Engineer: The target is a DUF6924 domain-containing protein from Actinomycetes, and the binder is a nanobody.
Target sequence: MTVDDIVDSAPEPPPFFVFVADEATLSSPDHAVLVVDLLHQPGRTVRVRPRDLWSVENNLSLGNMGFDDFARAAVDGVFPGFG
Starting binder sequence: DVQLVESGGGLVQPGGSLRLSCAASGRTSSINITGWFRQAPGKEREFVVAILGDSTFPDAVSLEGRFTISRDNAKNTVYLQINSLRPEDTAVYYCASALGFTMRGGGIELLDSYWGQGTLVTVSS

A model of the two together, with the target as the first chain:
Amino acid sequence: MTVDDIVDSAPEPPPFFVFVADEATLSSPDHAVLVVDLLHQPGRTVRVRPRDLWSVENNLSLGNMGFDDFARAAVDGVFPGFG
Amino acid sequence: DVQLVESGGGLVQPGGSLRLSCAASGRTSSINITGWFRQAPGKEREFVVAILGDSTFPDAVSLEGRFTISRDNAKNTVYLQINSLRPEDTAVYYCASALGFTMRGGGIELLDSYWGQGTLVTVSS
Repeated sequence: MTVDDIVDSAPEPPPFFVFVADEATLSSPDHAVLVVDLLHQPGRTVRVRPRDLWSVENNLSLGNMGFDDFARAAVDGVFPGFG
Repeated sequence: DVQLVESGGGLVQPGGSLRLSCAASGRTSSINITGWFRQAPGKEREFVVAILGDSTFPDAVSLEGRFTISRDNAKNTVYLQINSLRPEDTAVYYCASALGFTMRGGGIELLDSYWGQGTLVTVSS
């Protein structure tokens, strides 16, 4: 499953973003999951640890934060968490 | 491809417990998100709980702590422990697995997923 496949197969209406577990998820010690933007710049990504996924989803869905907030905060592509 | 087979359903009394199993075969991986869903008669299928790596969704506890998901990687099997069963838990329980998913309203929707056949849980006195 590629990012393009995910963008093409997104339900209607599309969610603002989707989550993907990939080979990098498997090989990383924290199992960080790929988060794919579907709203502002479809196909843009950032990685988020599973423990932070619920909070990231909640903030994005409520409009409290934008995808850029998480992408900008990322260290080596991985969002370091809320605290 | 991945094939999933649920087992462990049956008839139980209210307050009882069941352990459902979801055995995976084929191309399997601990990075697949694996979830349990249920469909009660006349209702839409609903998300119950999921596991990805060492993390569970919702975090730690589902339905007032009555539903617990776990995984045995050596057996390629995901379990759903259901305690304090209530008549409203009566449903066909499905396991499903995918690499992609969305989260909405406290639930998970899987993308390009594999599904088992379902196992019936009936709770009646």
What does the site look like?

Analyst: Mostly greasy, with polar spots around it. On the target, strand residues F17 to V20 and V33 lie near helix residues P50, L53 and W54, with M1, P11 and P15 in loops. S9, D22, E23, H31 and E57 add polarity or charge. The starting binder leans on CDR3: F101 sits against F19, V33 and L53, while M103 covers F19, L53, W54 and E57. From CDR2, F57 meets P50 and L53. Residues are numbered straight along each chain. Structures and binding outcomes here are all computer predictions, not measurements.

Engineer: The first variant combines G to Y at position 53 in CDR2 with F to Y at 101 and D to H at 112 in CDR3. G53 grazes the target's H31, F101 also makes a backbone H-bond to F19, and D112 touches M1. Can you tell me whether predicted binding gets worse or better?

Analyst: Worse, most likely, so the starting design remains the baseline. The model can't place the three new side chains reliably, so there are no contacts to explain the drop. One possibility is that tyrosine's added hydroxyl suits the greasy surroundings of F101 poorly.

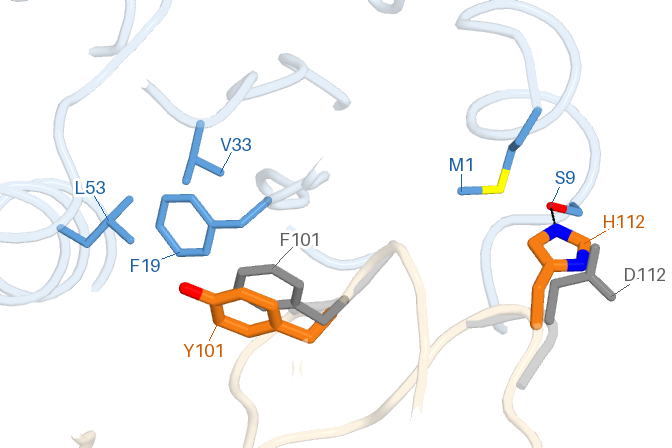
Close-up of F to Y at position 101 and D to H at position 112, with target residues M1, S9, F19, V33 and L53; old side chains are gray, new ones orange and target residues blue. Here and below, any dashes link polar atoms that lie close in one sampled model; the text counts only contacts that most of the models share.

Engineer: Next, I to L at position 31 in CDR1, with G to F at position 100 in CDR3. I31 lightly meets L26, and G100 skims F19 and V20. Does the binder become less sticky toward the target?

Analyst: Yes, less sticky, by prediction, and the baseline stands. Yet F100 now reaches M1, I6 and V20, and L31 meets D22, E23 and L26. L111 does lose V18, but the contacts don't really explain the result.

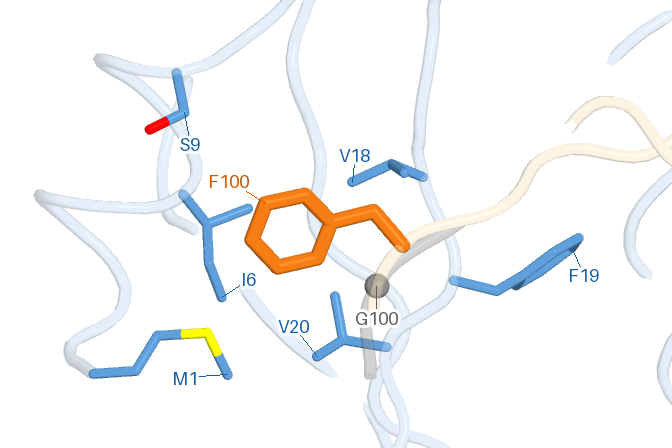
Close-up of G to F at position 100, with target residues M1, I6, S9, V18, F19 and V20.

Engineer: Now S to R at position 30 in CDR1, G to Q at 53 in CDR2 and G to A at 100 in CDR3. S30 has no lasting contact, G53 grazes H31, and G100 skims F19 and V20. Does the trio tighten or loosen the modelled complex?

Analyst: It tightens the complex, so R30, Q53 and A100 all enter the baseline. Q53 now rests against H31, A100 meets M1, and R30 only brushes H31. A polar side chain beside H31 and a small greasy one beside M1 plausibly help, but the edits can't be separated.

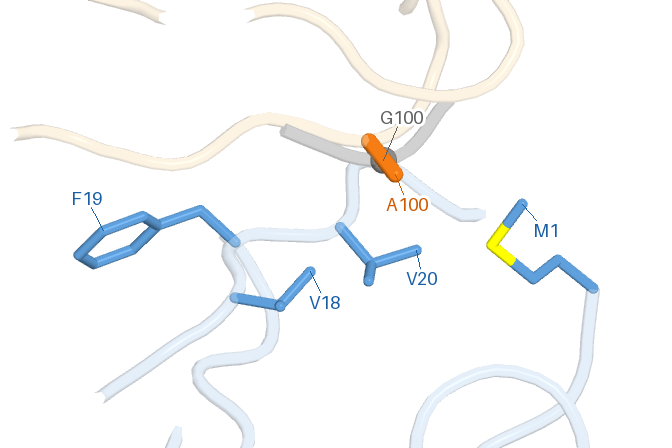
Close-up of G to A at position 100, with target residues M1, V18, F19 and V20.

Engineer: Then S to D at position 55 in CDR2, with L to N at 99 and G to E at 107 in CDR3. S55 touches P50, L99 makes a backbone H-bond to A21, and G107 lightly meets W54. True or false: this variant is predicted to hold the target less tightly than the baseline does?

Analyst: False; predicted binding is roughly equal, and the baseline is kept. All three positions hold their earlier contacts. That fits position 99, where the H-bond comes from the backbone rather than the side chain. Elsewhere, Q53 gains L26 and R104 loses P15.

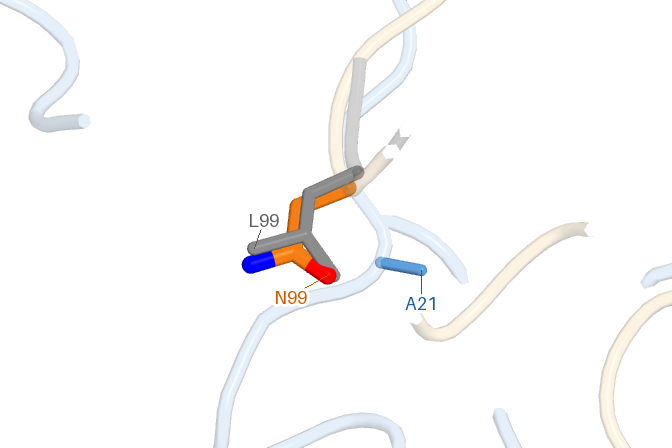
Close-up of L to N at position 99, with target residue A21.

Engineer: Quick question: does S to T at position 55, together with A to M at position 100, improve predicted binding? S55 touches P50, and A100 touches M1.

Analyst: Yes, predicted binding goes up, and T55 and M100 join the baseline. T55 still meets P50, while M100 covers M1, I6 and V20. Methionine's long, flexible, greasy side chain probably suits that patch, though T55 may share the credit. The gain comes despite R104 losing P15, L111 losing V18 and D112 losing M1.

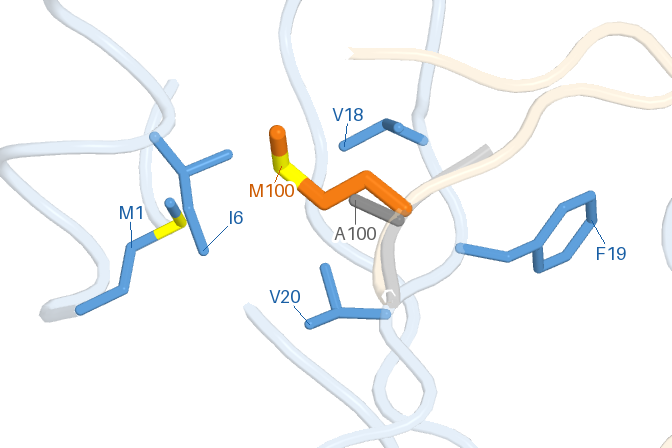
Close-up of A to M at position 100, with target residues M1, I6, V18, F19 and V20.

Engineer: Does predicted binding survive N to S at position 32 in CDR1, L to I at 52 in CDR2 and F to L at 101 in CDR3? N32's side chain H-bonds to the backbone of A21 and rests on that residue, L52 also touches A21, and F101 has its backbone H-bond to F19 plus contacts with F19, V33 and L53.

Analyst: No, it weakens greatly in the model, and the baseline holds. S32 keeps the H-bond and meets L26, and I52 makes only light contacts. L101 keeps the backbone H-bond and F19 but loses V33 and L53. The smaller, non-aromatic side chain may fill that space less well, though three edits are involved. New contacts from I33, I108 and L111 don't rescue the variant.

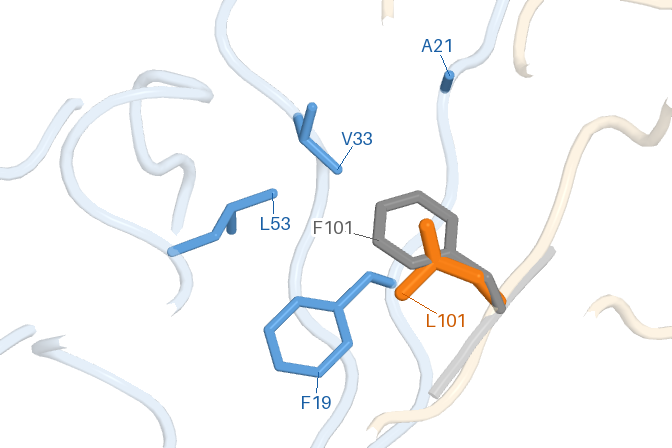
Close-up of F to L at position 101, with target residues F19, A21, V33 and L53.

Engineer: Next comes Q to G at position 53, M to K at 100 and D to Y at 112. Q53 rests on H31, M100 covers M1, I6 and V20, and D112 has no lasting contact. Is predicted binding likely to get worse or better?

Analyst: Worse, most likely, leaving the baseline as it is. K100 H-bonds to S9 and Y112's side chain H-bonds to the S9 backbone, but K100 loses I6 and G53 only grazes H31. A likely cost is placing lysine's charge against a greasy patch.

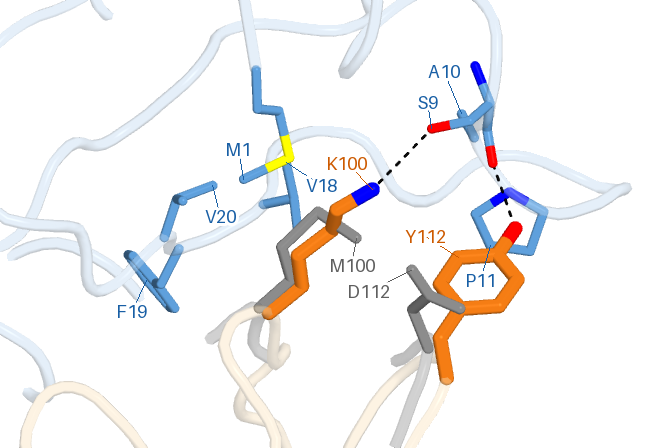
Close-up of M to K at position 100 and D to Y at position 112, with target residues M1, S9, A10, P11, V18, F19 and V20.

Engineer: What about F to G at position 57 in CDR2, T to Y at 102 and R to H at 104 in CDR3? F57 sits against L53, T102 touches P15, and R104 brushes P15. Does the binder become less sticky?

Analyst: Yes, far less sticky by prediction, so nothing is carried forward. Y102 keeps P15, and H104 lightly meets W54 and E57. G57 has no side chain to cover L53, which is a plausible major loss. N32 gains L26, while L52 trades A21 for V33 and P50.

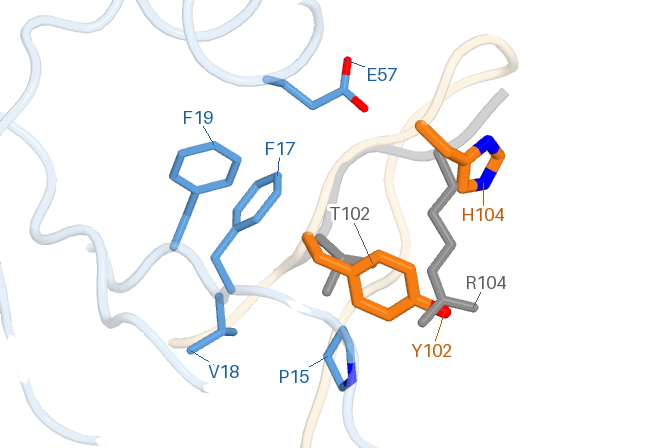
Close-up of T to Y at position 102 and R to H at position 104, with target residues P15, F17, V18, F19 and E57.

Engineer: Now a CDR2 set: L to F at position 52, T to I at 55 and F to E at 57. L52 touches A21, T55 touches P50, and F57 touches L53. Does it tighten or loosen the modelled complex?

Analyst: It loosens the complex severely, and the baseline stays. F52 meets T25, V33 and P50, I55 meets H31 and P50, and N32 gains L26. E57, however, only skims P50 and L53. A charged side chain is probably a poor stand-in for phenylalanine beside L53.

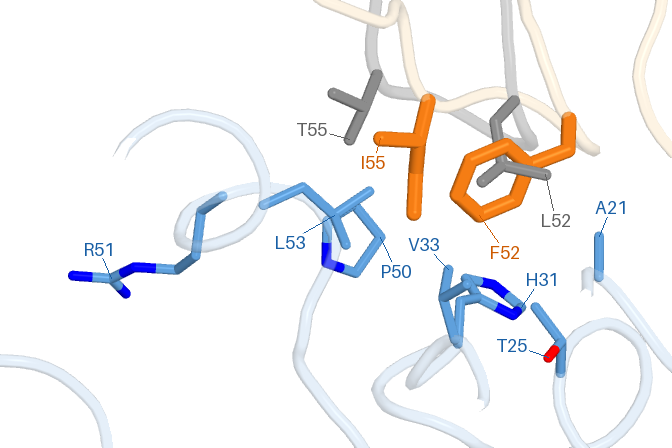
Close-up of L to F at position 52 and T to I at position 55, with target residues A21, T25, H31, V33, P50, R51 and L53.

Engineer: True or false: a variant with F to D at position 57, L to N at 99 and F to V at 101 is predicted to hold the target less tightly than the baseline does? F57 meets L53, L99 has its backbone H-bond to A21, and F101 has the F19 H-bond and contacts with F19, V33 and L53.

Analyst: True; it is predicted to hold on far less tightly, and the baseline is unchanged. None of the new residues has a dependable modelled position. Since L to N at position 99 came with no change in an earlier combination, losing one or both phenylalanines is the likelier cause.

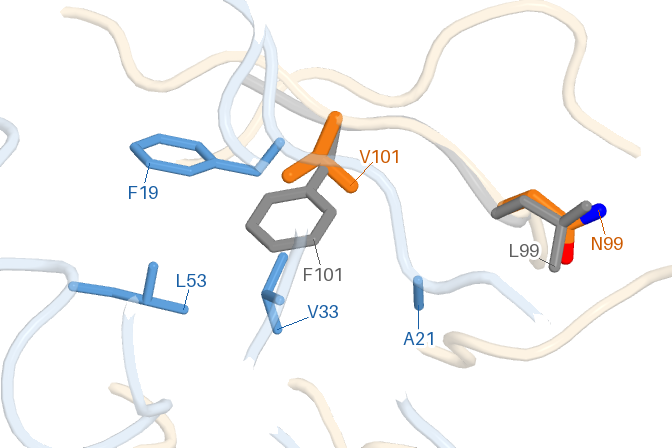
Close-up of F to V at position 101 and L to N at position 99, with target residues F19, A21, V33 and L53.

Engineer: Quick question: do Q to V at position 53, T to V at 55 and T to W at 102 improve predicted binding? Q53 rests on H31, T55 on P50 and T102 on P15.

Analyst: No, predicted binding is worse, and the baseline remains. V53 and V55 keep their contacts, W102 spans P11, P15 and V18, R30 H-bonds to H31, and I31 meets T25 and L26. N32 and L52 let go of A21, but the contacts don't settle why the variant falls behind.

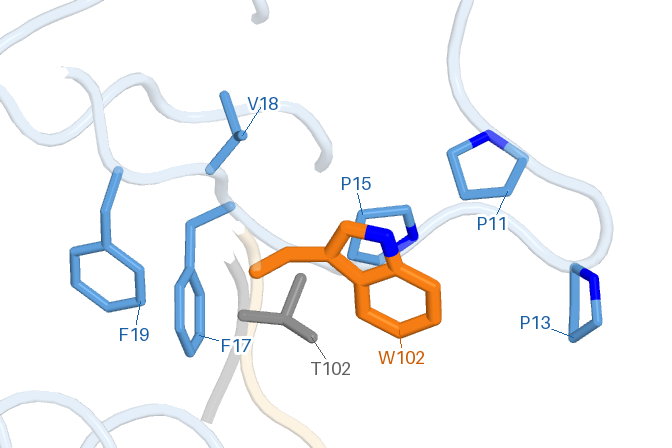
Close-up of T to W at position 102, with target residues P11, P13, P15, F17, V18 and F19.

Engineer: Does predicted binding survive Q to N at position 53, T to N at 55 and L to W at 99? Q53 rests on H31, T55 on P50, and L99 makes the backbone H-bond to A21.

Analyst: No, it weakens in the model, so the baseline is retained. N53 gains an H-bond to H31, N55 keeps P50, and W99 keeps the backbone H-bond while adding D22. M100 loses M1, which may be part of the cost.

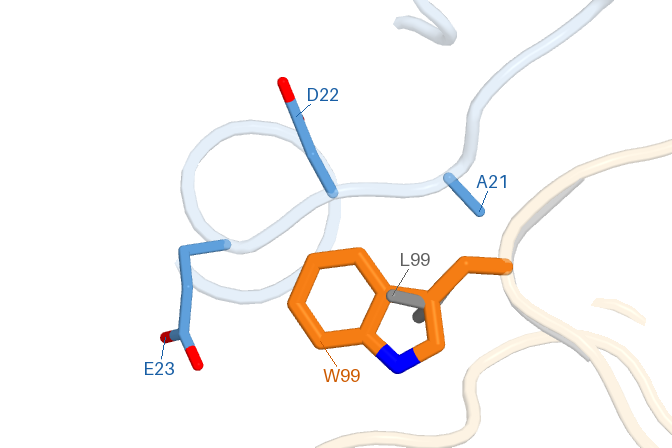
Close-up of L to W at position 99, with target residues A21, D22 and E23.

Engineer: Next, M to F at position 100 with F to W at 101. M100 covers M1, I6 and V20, and F101 has its F19 H-bond plus F19, V33 and L53. Is predicted binding better or worse?

Analyst: Much worse, most likely, and the baseline holds. F100 reaches the same three residues. W101 keeps the backbone H-bond, F19 and V33 and adds V20 and A21, but loses L53. Tryptophan's greater bulk may fit poorly there. L52 also loses A21.

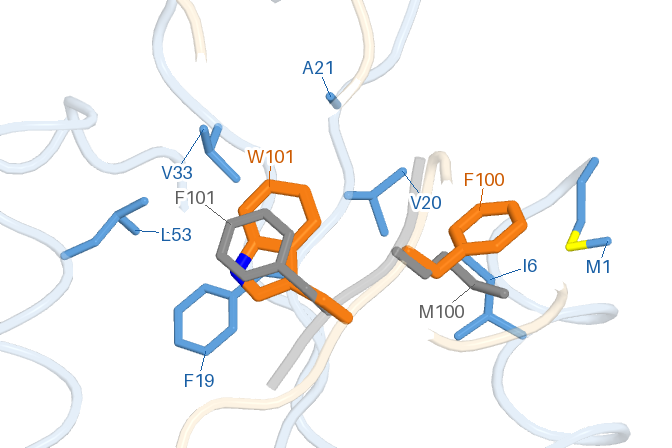
Close-up of F to W at position 101 and M to F at position 100, with target residues M1, I6, F19, V20, A21, V33 and L53.

Engineer: Now three CDR3 edits: L to R at position 99, G to T at 107 and L to I at 111. L99 has the backbone H-bond to A21, G107 brushes W54, and L111 touches P11. Does the binder become less sticky?

Analyst: No, it becomes stickier by prediction, and R99, T107 and I111 enter the baseline. R99 keeps the H-bond and its long side chain reaches M1, which may help. T107 and I111 hold their old contacts. I31 gains A21, D22 and E23, while N32 and L52 release A21.

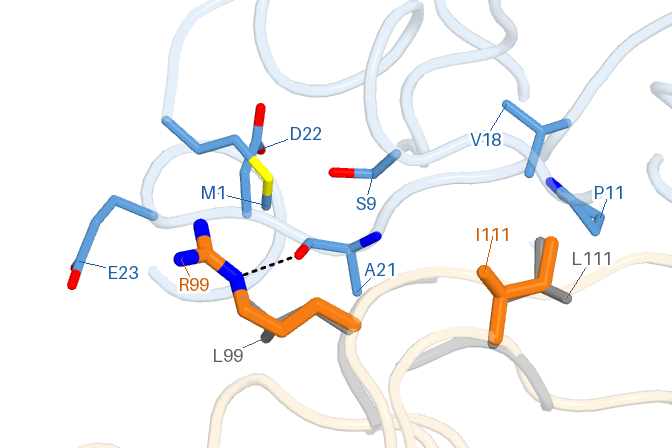
Close-up of L to R at position 99 and L to I at position 111, with target residues M1, S9, P11, V18, A21, D22 and E23.

Engineer: Suppose two of those are reversed: T to G at position 107 and I to L at 111, with R99 kept. T107 brushes W54, and I111 touches P11. Does that tighten or loosen the modelled complex?

Analyst: It loosens the complex, so T107 and I111 stay in the baseline. G107 has no lasting contact, and L111 swaps P11 for a light touch on V18. M103 gains E57, while Q53 loses L26. With R99 present, the T107 and I111 pair therefore appears to help, perhaps through the P11 contact.

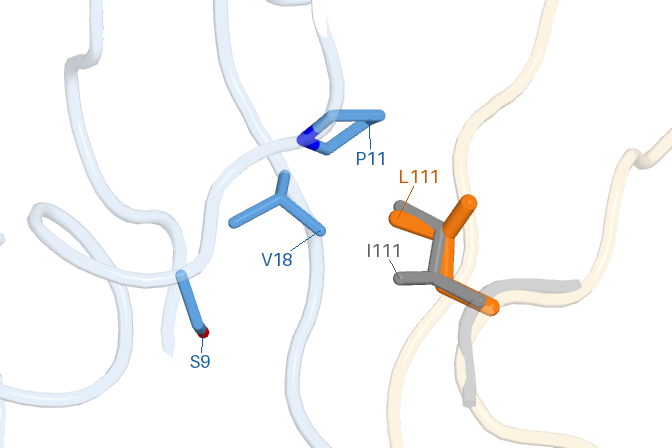
Close-up of I to L at position 111, with target residues S9, P11 and V18.

Engineer: True or false: with I to H at position 31, L to M at 52 and F to M at 101, the variant is predicted to hold the target less tightly than the baseline does? I31 meets A21, D22, E23 and L26, L52 lightly meets A21, V33 and P50, and F101 has the F19 H-bond plus F19 and L53.

Analyst: True; the predicted loss is large, and the baseline stands. H31 loses all its lasting contacts, a plausible cost of replacing a greasy side chain with a more polar one. M101 keeps F19 and the backbone H-bond but not L53. M52 meets A21 and V33, N32 regains its side-chain H-bond to the A21 backbone and meets L26, M103 gains E57, and M100 loses V18.

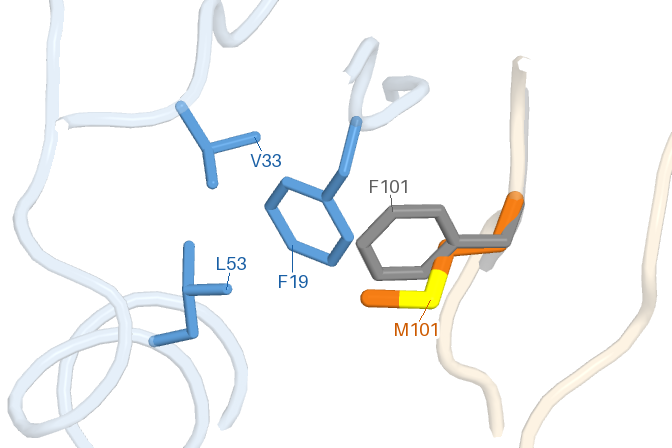
Close-up of F to M at position 101, with target residues F19, V33 and L53.

Engineer: Quick question: do Q to F at position 53, M to T at 103 and G to L at 106 improve predicted binding? Q53 meets L26 and H31, M103 covers F19, L53 and W54, and G106 brushes W54.

Analyst: No, predicted binding is far worse, and the baseline is unchanged. F53 adds T25, L106 settles on W54, and T102's side chain H-bonds to the F17 backbone. T103 keeps F19 and W54 and gains E57 but loses L53, perhaps because threonine is shorter and less greasy than methionine.

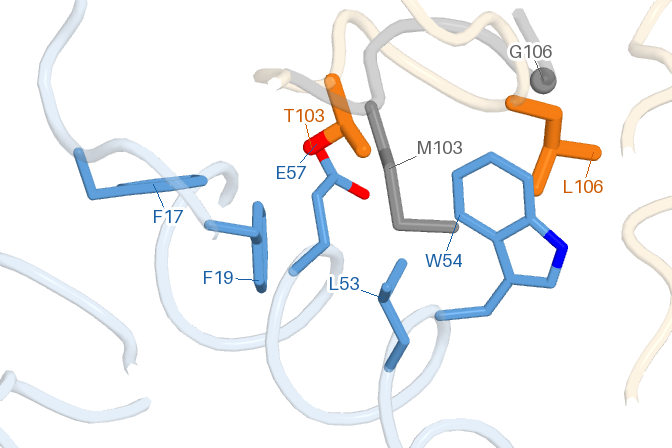
Close-up of M to T at position 103 and G to L at position 106, with target residues F17, F19, L53, W54 and E57.

Engineer: So which design ends up best?

Analyst: The baseline carrying R30, Q53, T55, R99, M100, T107 and I111, which is predicted to bind far better than the start.
Final binder sequence: DVQLVESGGGLVQPGGSLRLSCAASGRTSRINITGWFRQAPGKEREFVVAILQDTTFPDAVSLEGRFTISRDNAKNTVYLQINSLRPEDTAVYYCASARMFTMRGGTIELIDSYWGQGTLVTVSS

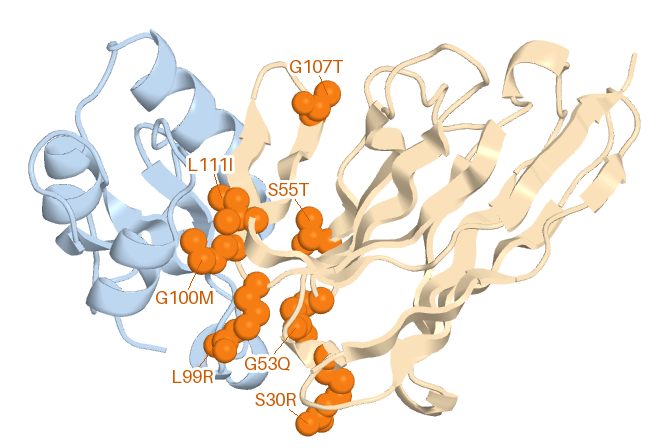
The whole final complex, with the target pale blue, the binder pale orange and the side chains that differ from the start shown as orange spheres.

Engineer: What does this target want from a binder?

Analyst: The predictions favor greasy anchors around L53. Keep phenylalanine at 101: Y, L, V, W and M all appear in variants that are predicted to do worse, and L, W and M each lose L53. Keep phenylalanine at 57 too, since G, D and E all accompany large predicted losses. M103 looks valuable, though its one replacement came with other edits.

At position 100, a flexible greasy side chain such as methionine is favored near M1, I6 and V20; lysine and phenylalanine appear only in variants that fall behind in the predictions. At 53, glutamine beside H31 does best, while Y, G, V, N and F all sit in combinations that score lower by prediction. T55 belongs to an improved variant, but its own share is unknown.

Position 99 holds a backbone H-bond to A21 whichever side chain is modelled with confidence, and arginine there is promising but not isolated. T107 and I111 are supported as a pair. Above all, avoid charge or lost bulk at the greasy anchors, and don't assume that more contacts mean a better prediction: several variants gain contacts and are still predicted to bind worse.